# Mutating a minibinder against a carboxymuconolactone decarboxylase-like protein

The target was a bacterial carboxymuconolactone decarboxylase-like domain-containing protein.

Target sequence: MTLVRPKSREQLPETEPIFSMVEASMGFVPTSMLTMAHWPELLQTFGAFAGNVLNSGKVDPGLKQLIAFVISNSAGCRYCQAHTSHSAAKRGVSVEKINAAFEFETSDLFDEAERAALRVALHAGMVPNAVEPTHMAALNEHYTARQCVEIVAVISLFGYLNRWNDTMASTLEDKPVSFASTNLPSWEIGKHA

Starting minibinder: RTLDELKAIGEKAASKVLEPAEVKEFMKELKDYLAKNGYTDKDFDQAATIFMNMYYEFKKRKR

The predicted pose of the binder on its target:
């Protein structure tokens, strides 16, 4: 149960353009955004930021969701684990590849560019942050400066969302729950029921 | 499909300043239109993001 009651879409007709776009893109409206809607200006700026990070740019959207999945696992955020795995699959990442995300250094499912990106994500998800200059240099061998910024922006966005959803105990939506319970062997809904 | 083309589509859609109740159906129509014209779901996501970023700015200007 979410600790702050999410708004319904009908309560906020002026935010419907945001929810309509999100629903058309994701297939549902996230509980996190319905809770943010208590503060419509926050929702609007968050929606713009998240949309630019996830839906714009040169980095493959499936890779962005894998990066987000790695960060969400590091944070222990079961809400975001379900969302990012569902979204990765929607963007063409196989379930096998999603489940191999922490074996990226050895699995043949990943190429060296993907390994460089997931290595940054893994170290960025450590506490304290364990990213070193050699990790970023290896990333820049495969990605332009703009693409490196896109990758770090995904990491940072999911820092925000991991913290939000675990603090709020955001209730998981049916589609991510169905995906995660079916496809992620060790995943549990936890406090997000 | 170039980034400039998708920006133009998203900006034009936002400039219509549709009433909030109309936007839900419009998003479905935009997605269907893009799919029929050879655009991908990634292209739709990009155009829709442009739309959302600009819609409220155009709404402030409308009389």
């Amino acid at each position: 149960m979410t600790l702050v009651r999410p708004k319904s879409r009908e309560q906020l007709p002026e935010t419907e353009p945001i929810f309509s776009m999100v629903e058309a893109s994701m297939g549902f409206v996230p509980t996190s955004m319905l809770t943010m809607a208590h503060w419509p200006e926050l929702l609007q700026t968050f929606g713009a930021f998240a949309g630019n990070v996830l839906n714009s740019g040169k980095v493959d959207p499936g890779l962005k969701q894998l990066i987000a999945f790695v960060i969400s696992n590091s944070a222990g955020c079961r809400y975001c684990q379900a969302h990012t795995s569902h979204s990765a699959a929607k963007r063409g990442v196989s379930v096998e590849k999603i489940n191999a995300a922490f074996e990226f250094e050895t699995s043949d499912l990943f190429d060296e560019a993907e390994r460089a990106a997931l290595r940054v994500a893994l170290h960025a998800g450590m506490v304290p942050n364990a990213v070193e200059p050699t990790h970023m240099a290896a990333l820049n061998e495969h990605y332009t400066a703009r693409q490196c910024v896109e990758i770090v922006a995904v990491i940072s966005l999911f820092g925000y969302l991991n913290r939000w959803n675990d603090t709020m105990a955001s209730t998981l939506e049916d589609k991510p729950v169905s995906f995660a319970s079916t496809n992620l062997p060790s995943w549990e809904i936890g406090k997000h029921a | 499909r170039t980034l400039d083309e998708l920006k133009a589509i998203g900006e034009k859609a936002a400039s219509k300043v549709l009433e909030p109740a109309e936007v839900k159906e419009f998003m479905k129509e935009l997605k269907d239109y893009l799919a029929k014209n050879g655009y991908t779901d990634k292209d739709f996501d990009q155009a829709a993001t442009i739309f959302m970023n600009m819609y409220y700015e155009f709404k402030k200007r409308k009389r």

All structures and outcomes described here were computed, so each verdict reflects a predicted interface and not a laboratory measurement.

1. M52N, in the binder's third helix, came out behind the starting design in the prediction. Met52 had rested against target Ile18, Met21, Gly47 and Ala48, a nonpolar patch spanning two helices. With asparagine, the binder could not be placed reliably, probably because a short polar amide is a poor substitute for a long hydrophobic side chain on such a surface.

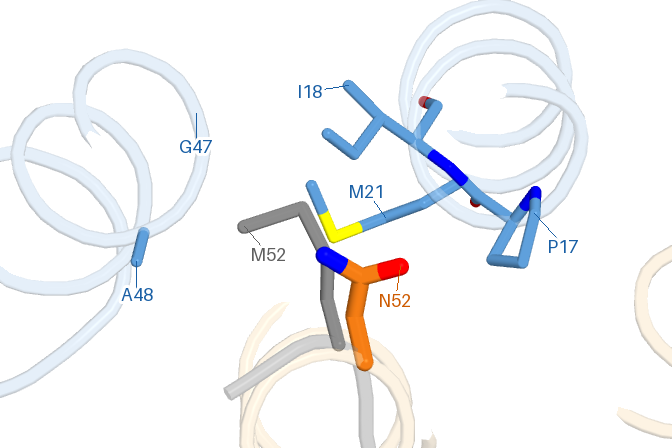
M52N near target Ile18, Met21, Gly47 and Ala48, with the old side chain in gray, the new one in orange and target residues in blue. In every panel, a dashed line is a polar contact in that particular model; only those that persist from model to model count as bonds in the text.

2. T49K, also in the third helix, was predicted to be severely damaging. Thr49 had lain against target Gly51 and Asn52 and hydrogen-bonded to target Asn55. The variant gave no dependable model of the complex, suggesting that a long, charged lysine did not fit where the two helices approached closely.

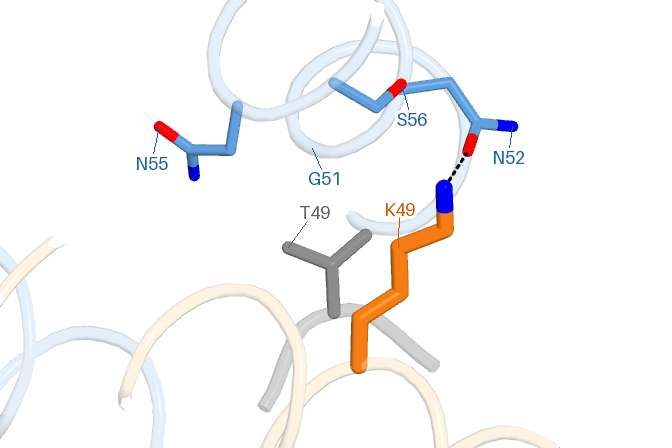
T49K beside target Gly51, Asn52 and Asn55.

3. Q46N fell behind in the prediction. Gln46, early in the binder's third helix, had only grazed target Asn55, Ser56 and Gly57, yet shortening it by one carbon left the binder's placement uncertain. Such faint contacts did not explain the loss.

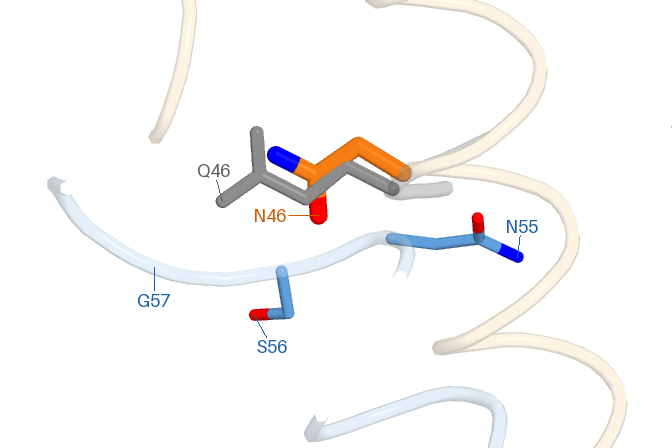
Q46N beside target Asn55, Ser56 and Gly57.

4. L30F+Q46E came out ahead in the prediction and replaced the starting design as the running best. Position 30, in the binder's second helix, made no consistent target contact as either leucine or phenylalanine. Glu46 settled against target Ser56, which glutamine had only brushed. The gain could have come from this closer fit or from altered packing within the binder, and the round did not separate the two.

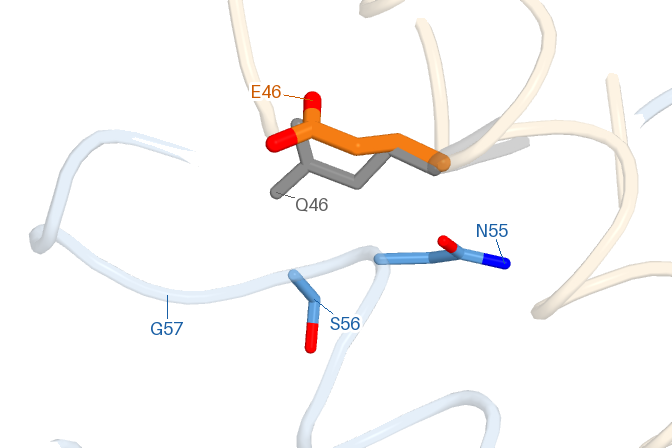
Q46E with target Asn55, Ser56 and Gly57.

5. K24S+F44I finished far behind the running best in the prediction. Lys24, in the binder's second helix, had touched target Glu16 while lying near the like charge of target Arg9. Phe44, in the third helix, had covered target Ala24 and Ser25. The variant had no trustworthy docking arrangement. Losing the broad aromatic ring may have outweighed any relief of charge repulsion, although either mutation could have been responsible.

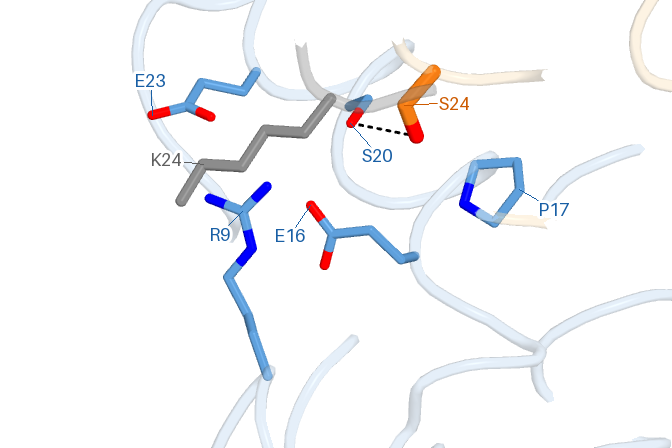
K24S among target Arg9, Glu16 and Ser20.

6. M27Q+F44W was predicted to do heavy damage. Met27, in the binder's second helix, had leaned on target Ser20 and Met21, next to the patch covered by binder Phe44. The mutations made one side chain more polar and the other bulkier, and the complex was no longer modelled with confidence. Either change might have disturbed the fit along this target helix.

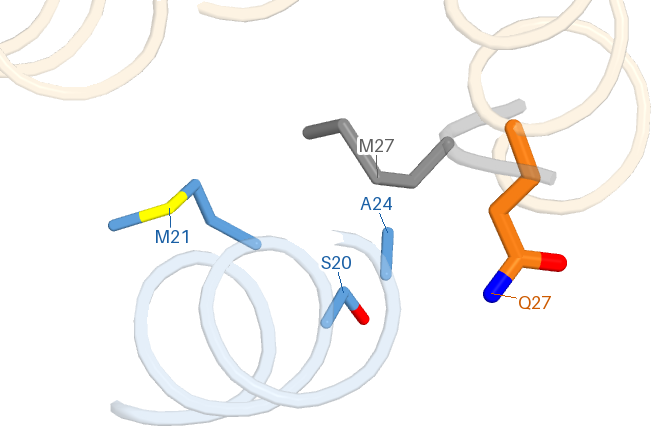
M27Q, with the variant laid onto the earlier design's pose, near target Ser20, Met21 and Ala24.

7. E19P was predicted to be advantageous and was carried forward. Neither residue made steady contact with the target from this loop before the binder's second helix, and binder Phe44 lost its contact with target Ser25, so the contacts did not account for the gain. Proline restricts backbone motion and may have steadied the turn between helices.

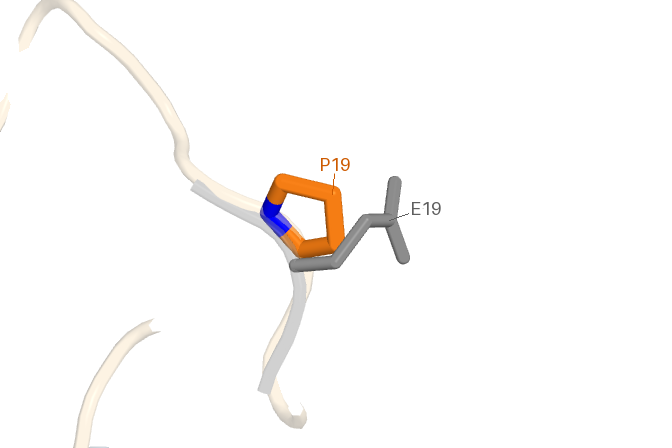
E19P, with no target residue close enough to be drawn.

8. K24Y+A48L dropped far behind in the prediction. Binder Lys24 had shared a backbone hydrogen bond with target Ser20, and Ala48 of the binder's third helix had sat against target Met21. No reliable placement emerged with the two bulky replacements. Leucine may have crowded a space suited to a methyl group, but its effect could not be distinguished from that of tyrosine.

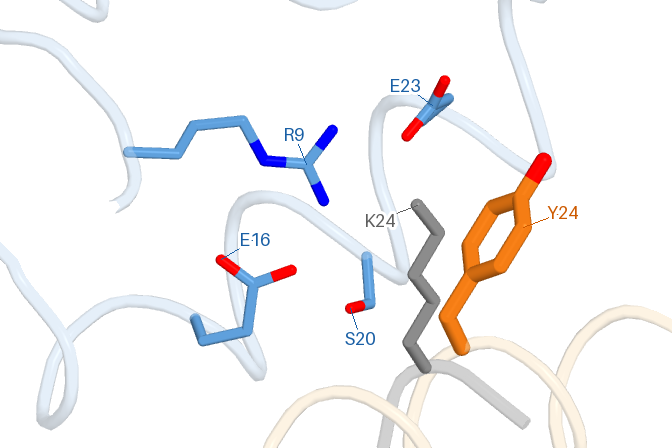
K24Y among target Arg9, Glu16, Ser20 and Glu23.

9. Y56M, late in the third helix, was predicted to be damaging. Tyr56 had contacted target Pro17, Ile18 and Gln44 and hydrogen-bonded to the backbone of target Glu14. Methionine still reached Pro17 and Gln44 but gave up Ile18 and the hydrogen bond, while binder Pro20 lost touch with target Pro17. A flexible nonpolar chain apparently replaced only part of what the ring and its hydroxyl supplied.

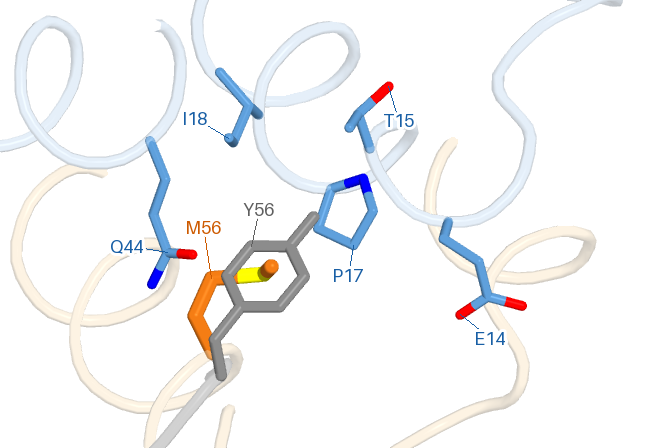
Y56M with target Glu14, Pro17, Ile18 and Gln44.

10. N53S+Y56A trailed the running best by a wide margin in the prediction. Asn53, in the binder's third helix, had met target Ala48 and hydrogen-bonded to target Asn52, whereas serine only skimmed that alanine. Binder Ala56 kept just a trace of contact with target Gln44, and binder Pro20 exchanged target Pro17 for Pro13. Shortening both side chains removed packing and hydrogen bonds together, a likely reason for the large loss.

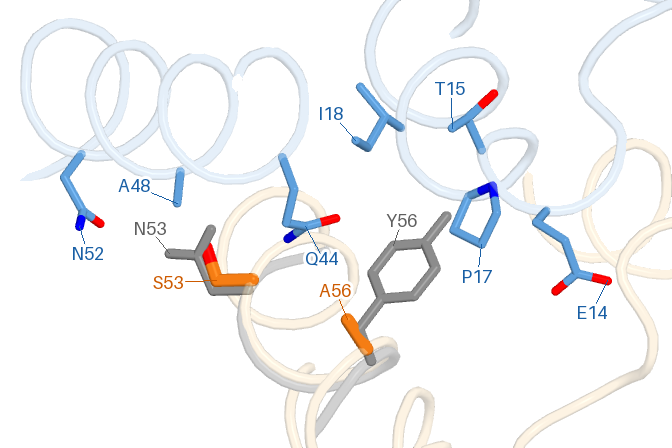
N53S+Y56A near target Glu14, Pro17, Ile18, Gln44, Ala48 and Asn52.

11. E46A was predicted to be tolerated, finishing about level with the running best, and was not kept. Glu46 had touched and hydrogen-bonded to target Ser56, while alanine scarcely reached target Asn55. That hydrogen bond therefore seemed to contribute little, as often happens when water can satisfy the same groups.

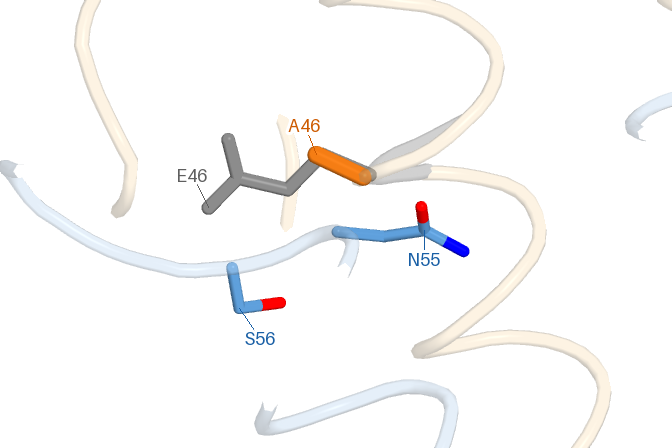
E46A beside target Asn55 and Ser56.

12. P20H, at the start of the binder's second helix, came out behind in the prediction. Pro20 had rested on target Glu14 and Pro17. Histidine kept both and added contact with target Pro13, including a hydrogen bond to its backbone. The contacts did not explain the decline, which may instead have reflected the loss of proline's rigid backbone.

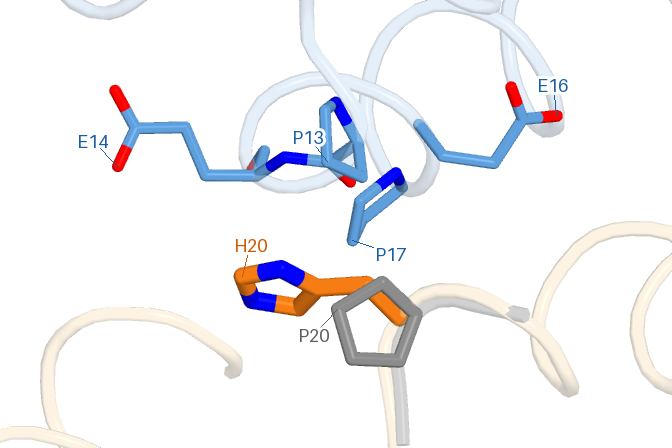
P20H near target Pro13, Glu14 and Pro17.

13. P20G was damaging in the prediction. Glycine gave up proline's contacts with target Glu14 and Pro17 and only brushed target Pro13 and Glu16, while binder Lys24 came against the positively charged target Arg9. Less packing and a looser start to the helix could both have contributed.

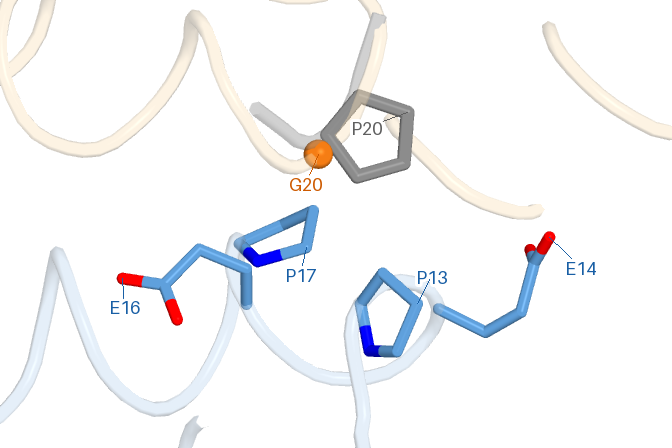
P20G near target Pro13, Glu14, Glu16 and Pro17.

14. P20V left the design far behind in the prediction. Valine touched target Pro13 and Glu14 but lost Pro17, and binder Lys24 gained contact with target Glu16. These modest changes did not explain so large a drop. Since histidine, glycine and valine all fell short, proline's backbone geometry, which suits the first turn of a helix, was probably what mattered.

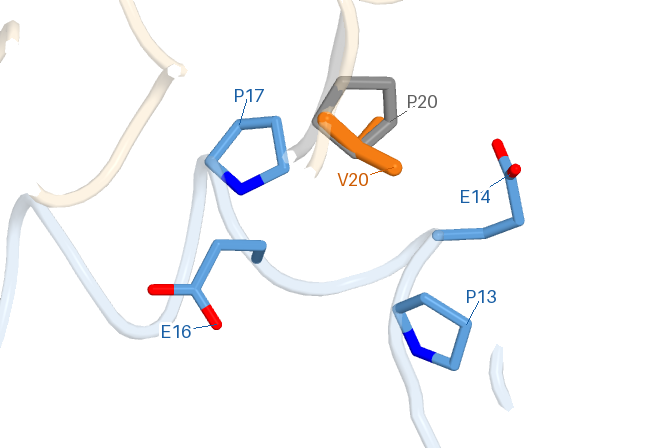
P20V near target Pro13, Glu14, Glu16 and Pro17.

15. F30W+E46Q was predicted to be advantageous and became the running best. Binder Trp30, like phenylalanine before it, had no lasting target contact. The restored Gln46 gave up the hydrogen bond to target Ser56 and again just grazed target Asn55, Ser56 and Gly57. The contacts offered no reason for the gain. The larger ring may have filled out the binder's core, but neither mutation was tested alone.

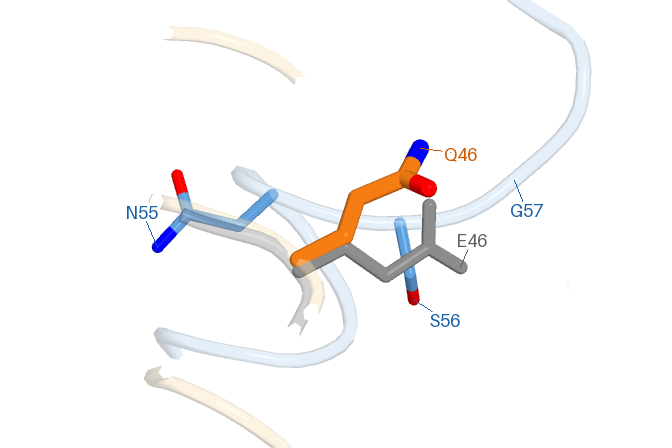
E46Q beside target Asn55, Ser56 and Gly57.

16. Q46E+T49S was predicted to be strongly damaging. Binder Glu46 regained contact with target Ser56, and Ser49 stayed against target Gly51 but lacked threonine's hydrogen bond to target Asn55. Elsewhere, binder Lys24 lost its backbone hydrogen bond with target Ser20, and binder Asn53 parted from target Ala48. Because earlier running bests had carried Glu46, the loss of threonine was the likelier cause, though it was not isolated.

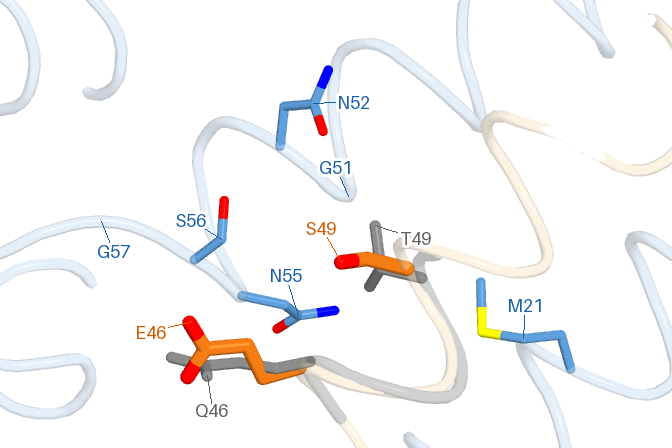
Q46E+T49S with target Gly51, Asn52, Asn55 and Ser56.

17. K24T+Q46I came out behind in the prediction. Binder Thr24 kept the backbone hydrogen bond with target Ser20, removed the positive charge near target Arg9 and added hydrogen bonds to target Glu16 and Ser20. Binder Ile46, like glutamine, made only glancing contact with target Asn55 and Ser56. These seemingly favorable contacts left the result unexplained. Both new residues branch at the beta carbon, which may have made the helices less stable.

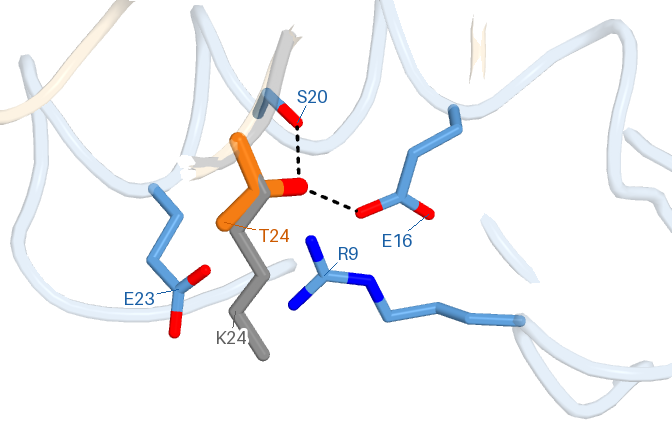
K24T among target Arg9, Glu16 and Ser20.

18. A14L, in the binder's first helix, came out ahead in the prediction and was kept. Ala14 had made no steady target contact, but leucine reached target Pro17, and the binder shifted on the target. Binder Leu6 now met target Met21, binder Val17 met target Pro17, and binder Gln46 closed on target Asn55. Binder Pro20 left target Glu14 and Pro17, and binder Val23 also left that proline. The larger hydrophobic side chain appeared to bring the first helix into the interface in place of the second.

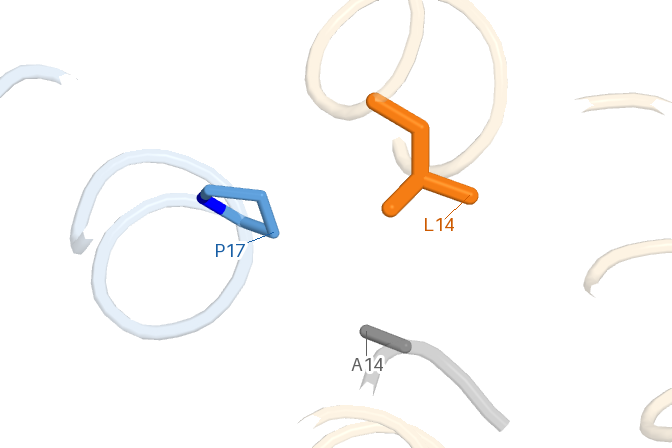
A14L near target Pro17, with the old binder laid onto the new pose.

The design from round 18 was the best overall. It came out far ahead of the starting design in the prediction, and its interface was modelled with confidence. It carried A14L+E19P+L30W, with position 46 back at its original glutamine.

Final minibinder: RTLDELKAIGEKALSKVLPPAEVKEFMKEWKDYLAKNGYTDKDFDQAATIFMNMYYEFKKRKR

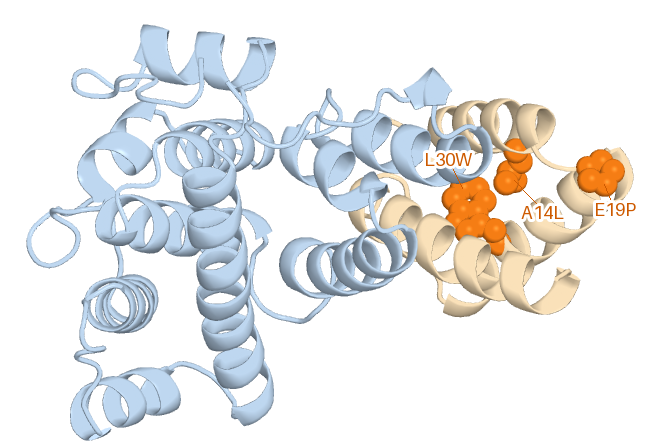
The whole final complex, with the target in pale blue, the binder in pale orange and the side chains that differ from the start as orange spheres.

The predictions favored a binder that covered the target's nonpolar Pro17, Ile18 and Met21 with hydrophobic side chains. In the final model, binder Leu14 and Val17 lay on target Pro17, while binder Leu6, Ala48, Phe51 and Met52 gathered around target Met21. Binder Met52, Tyr55 and Tyr56 covered target Ile18, and the ring of binder Phe44 lay over the small target Ala24.

Polar groups on the binder's third helix bordered this patch. Asp45 formed a salt bridge with target Arg91 and a hydrogen bond with target Ser25, Thr49 bonded to target Asn55, and Asn53 to target Asn52. Binder Lys59 paired with target Glu14, whose backbone now accepted a hydrogen bond from binder Tyr55 instead of Tyr56. Binder Asp45, Phe51, Tyr55 and Lys59 were among the residues never mutated, so their value was inferred from contacts alone.

Single mutations, all but the last made before the binder shifted, supported a long nonpolar side chain at binder position 52, a compact threonine at 49, tyrosine at 56, prolines at 19 and 20, and leucine at 14. Larger aromatic rings at position 30 accompanied gains, though only in paired mutations, and position 46 accepted glutamine, glutamate or alanine but fared worse with asparagine. The predictions disfavored a short polar residue at 52, a long charged one at 49 and removal of the ring at 56, as well as pairs that replaced binder Phe44, enlarged binder Ala48 or trimmed binder Thr49 or Asn53 to serine. Extra hydrogen bonds at the edge of the interface were not enough to put a design ahead.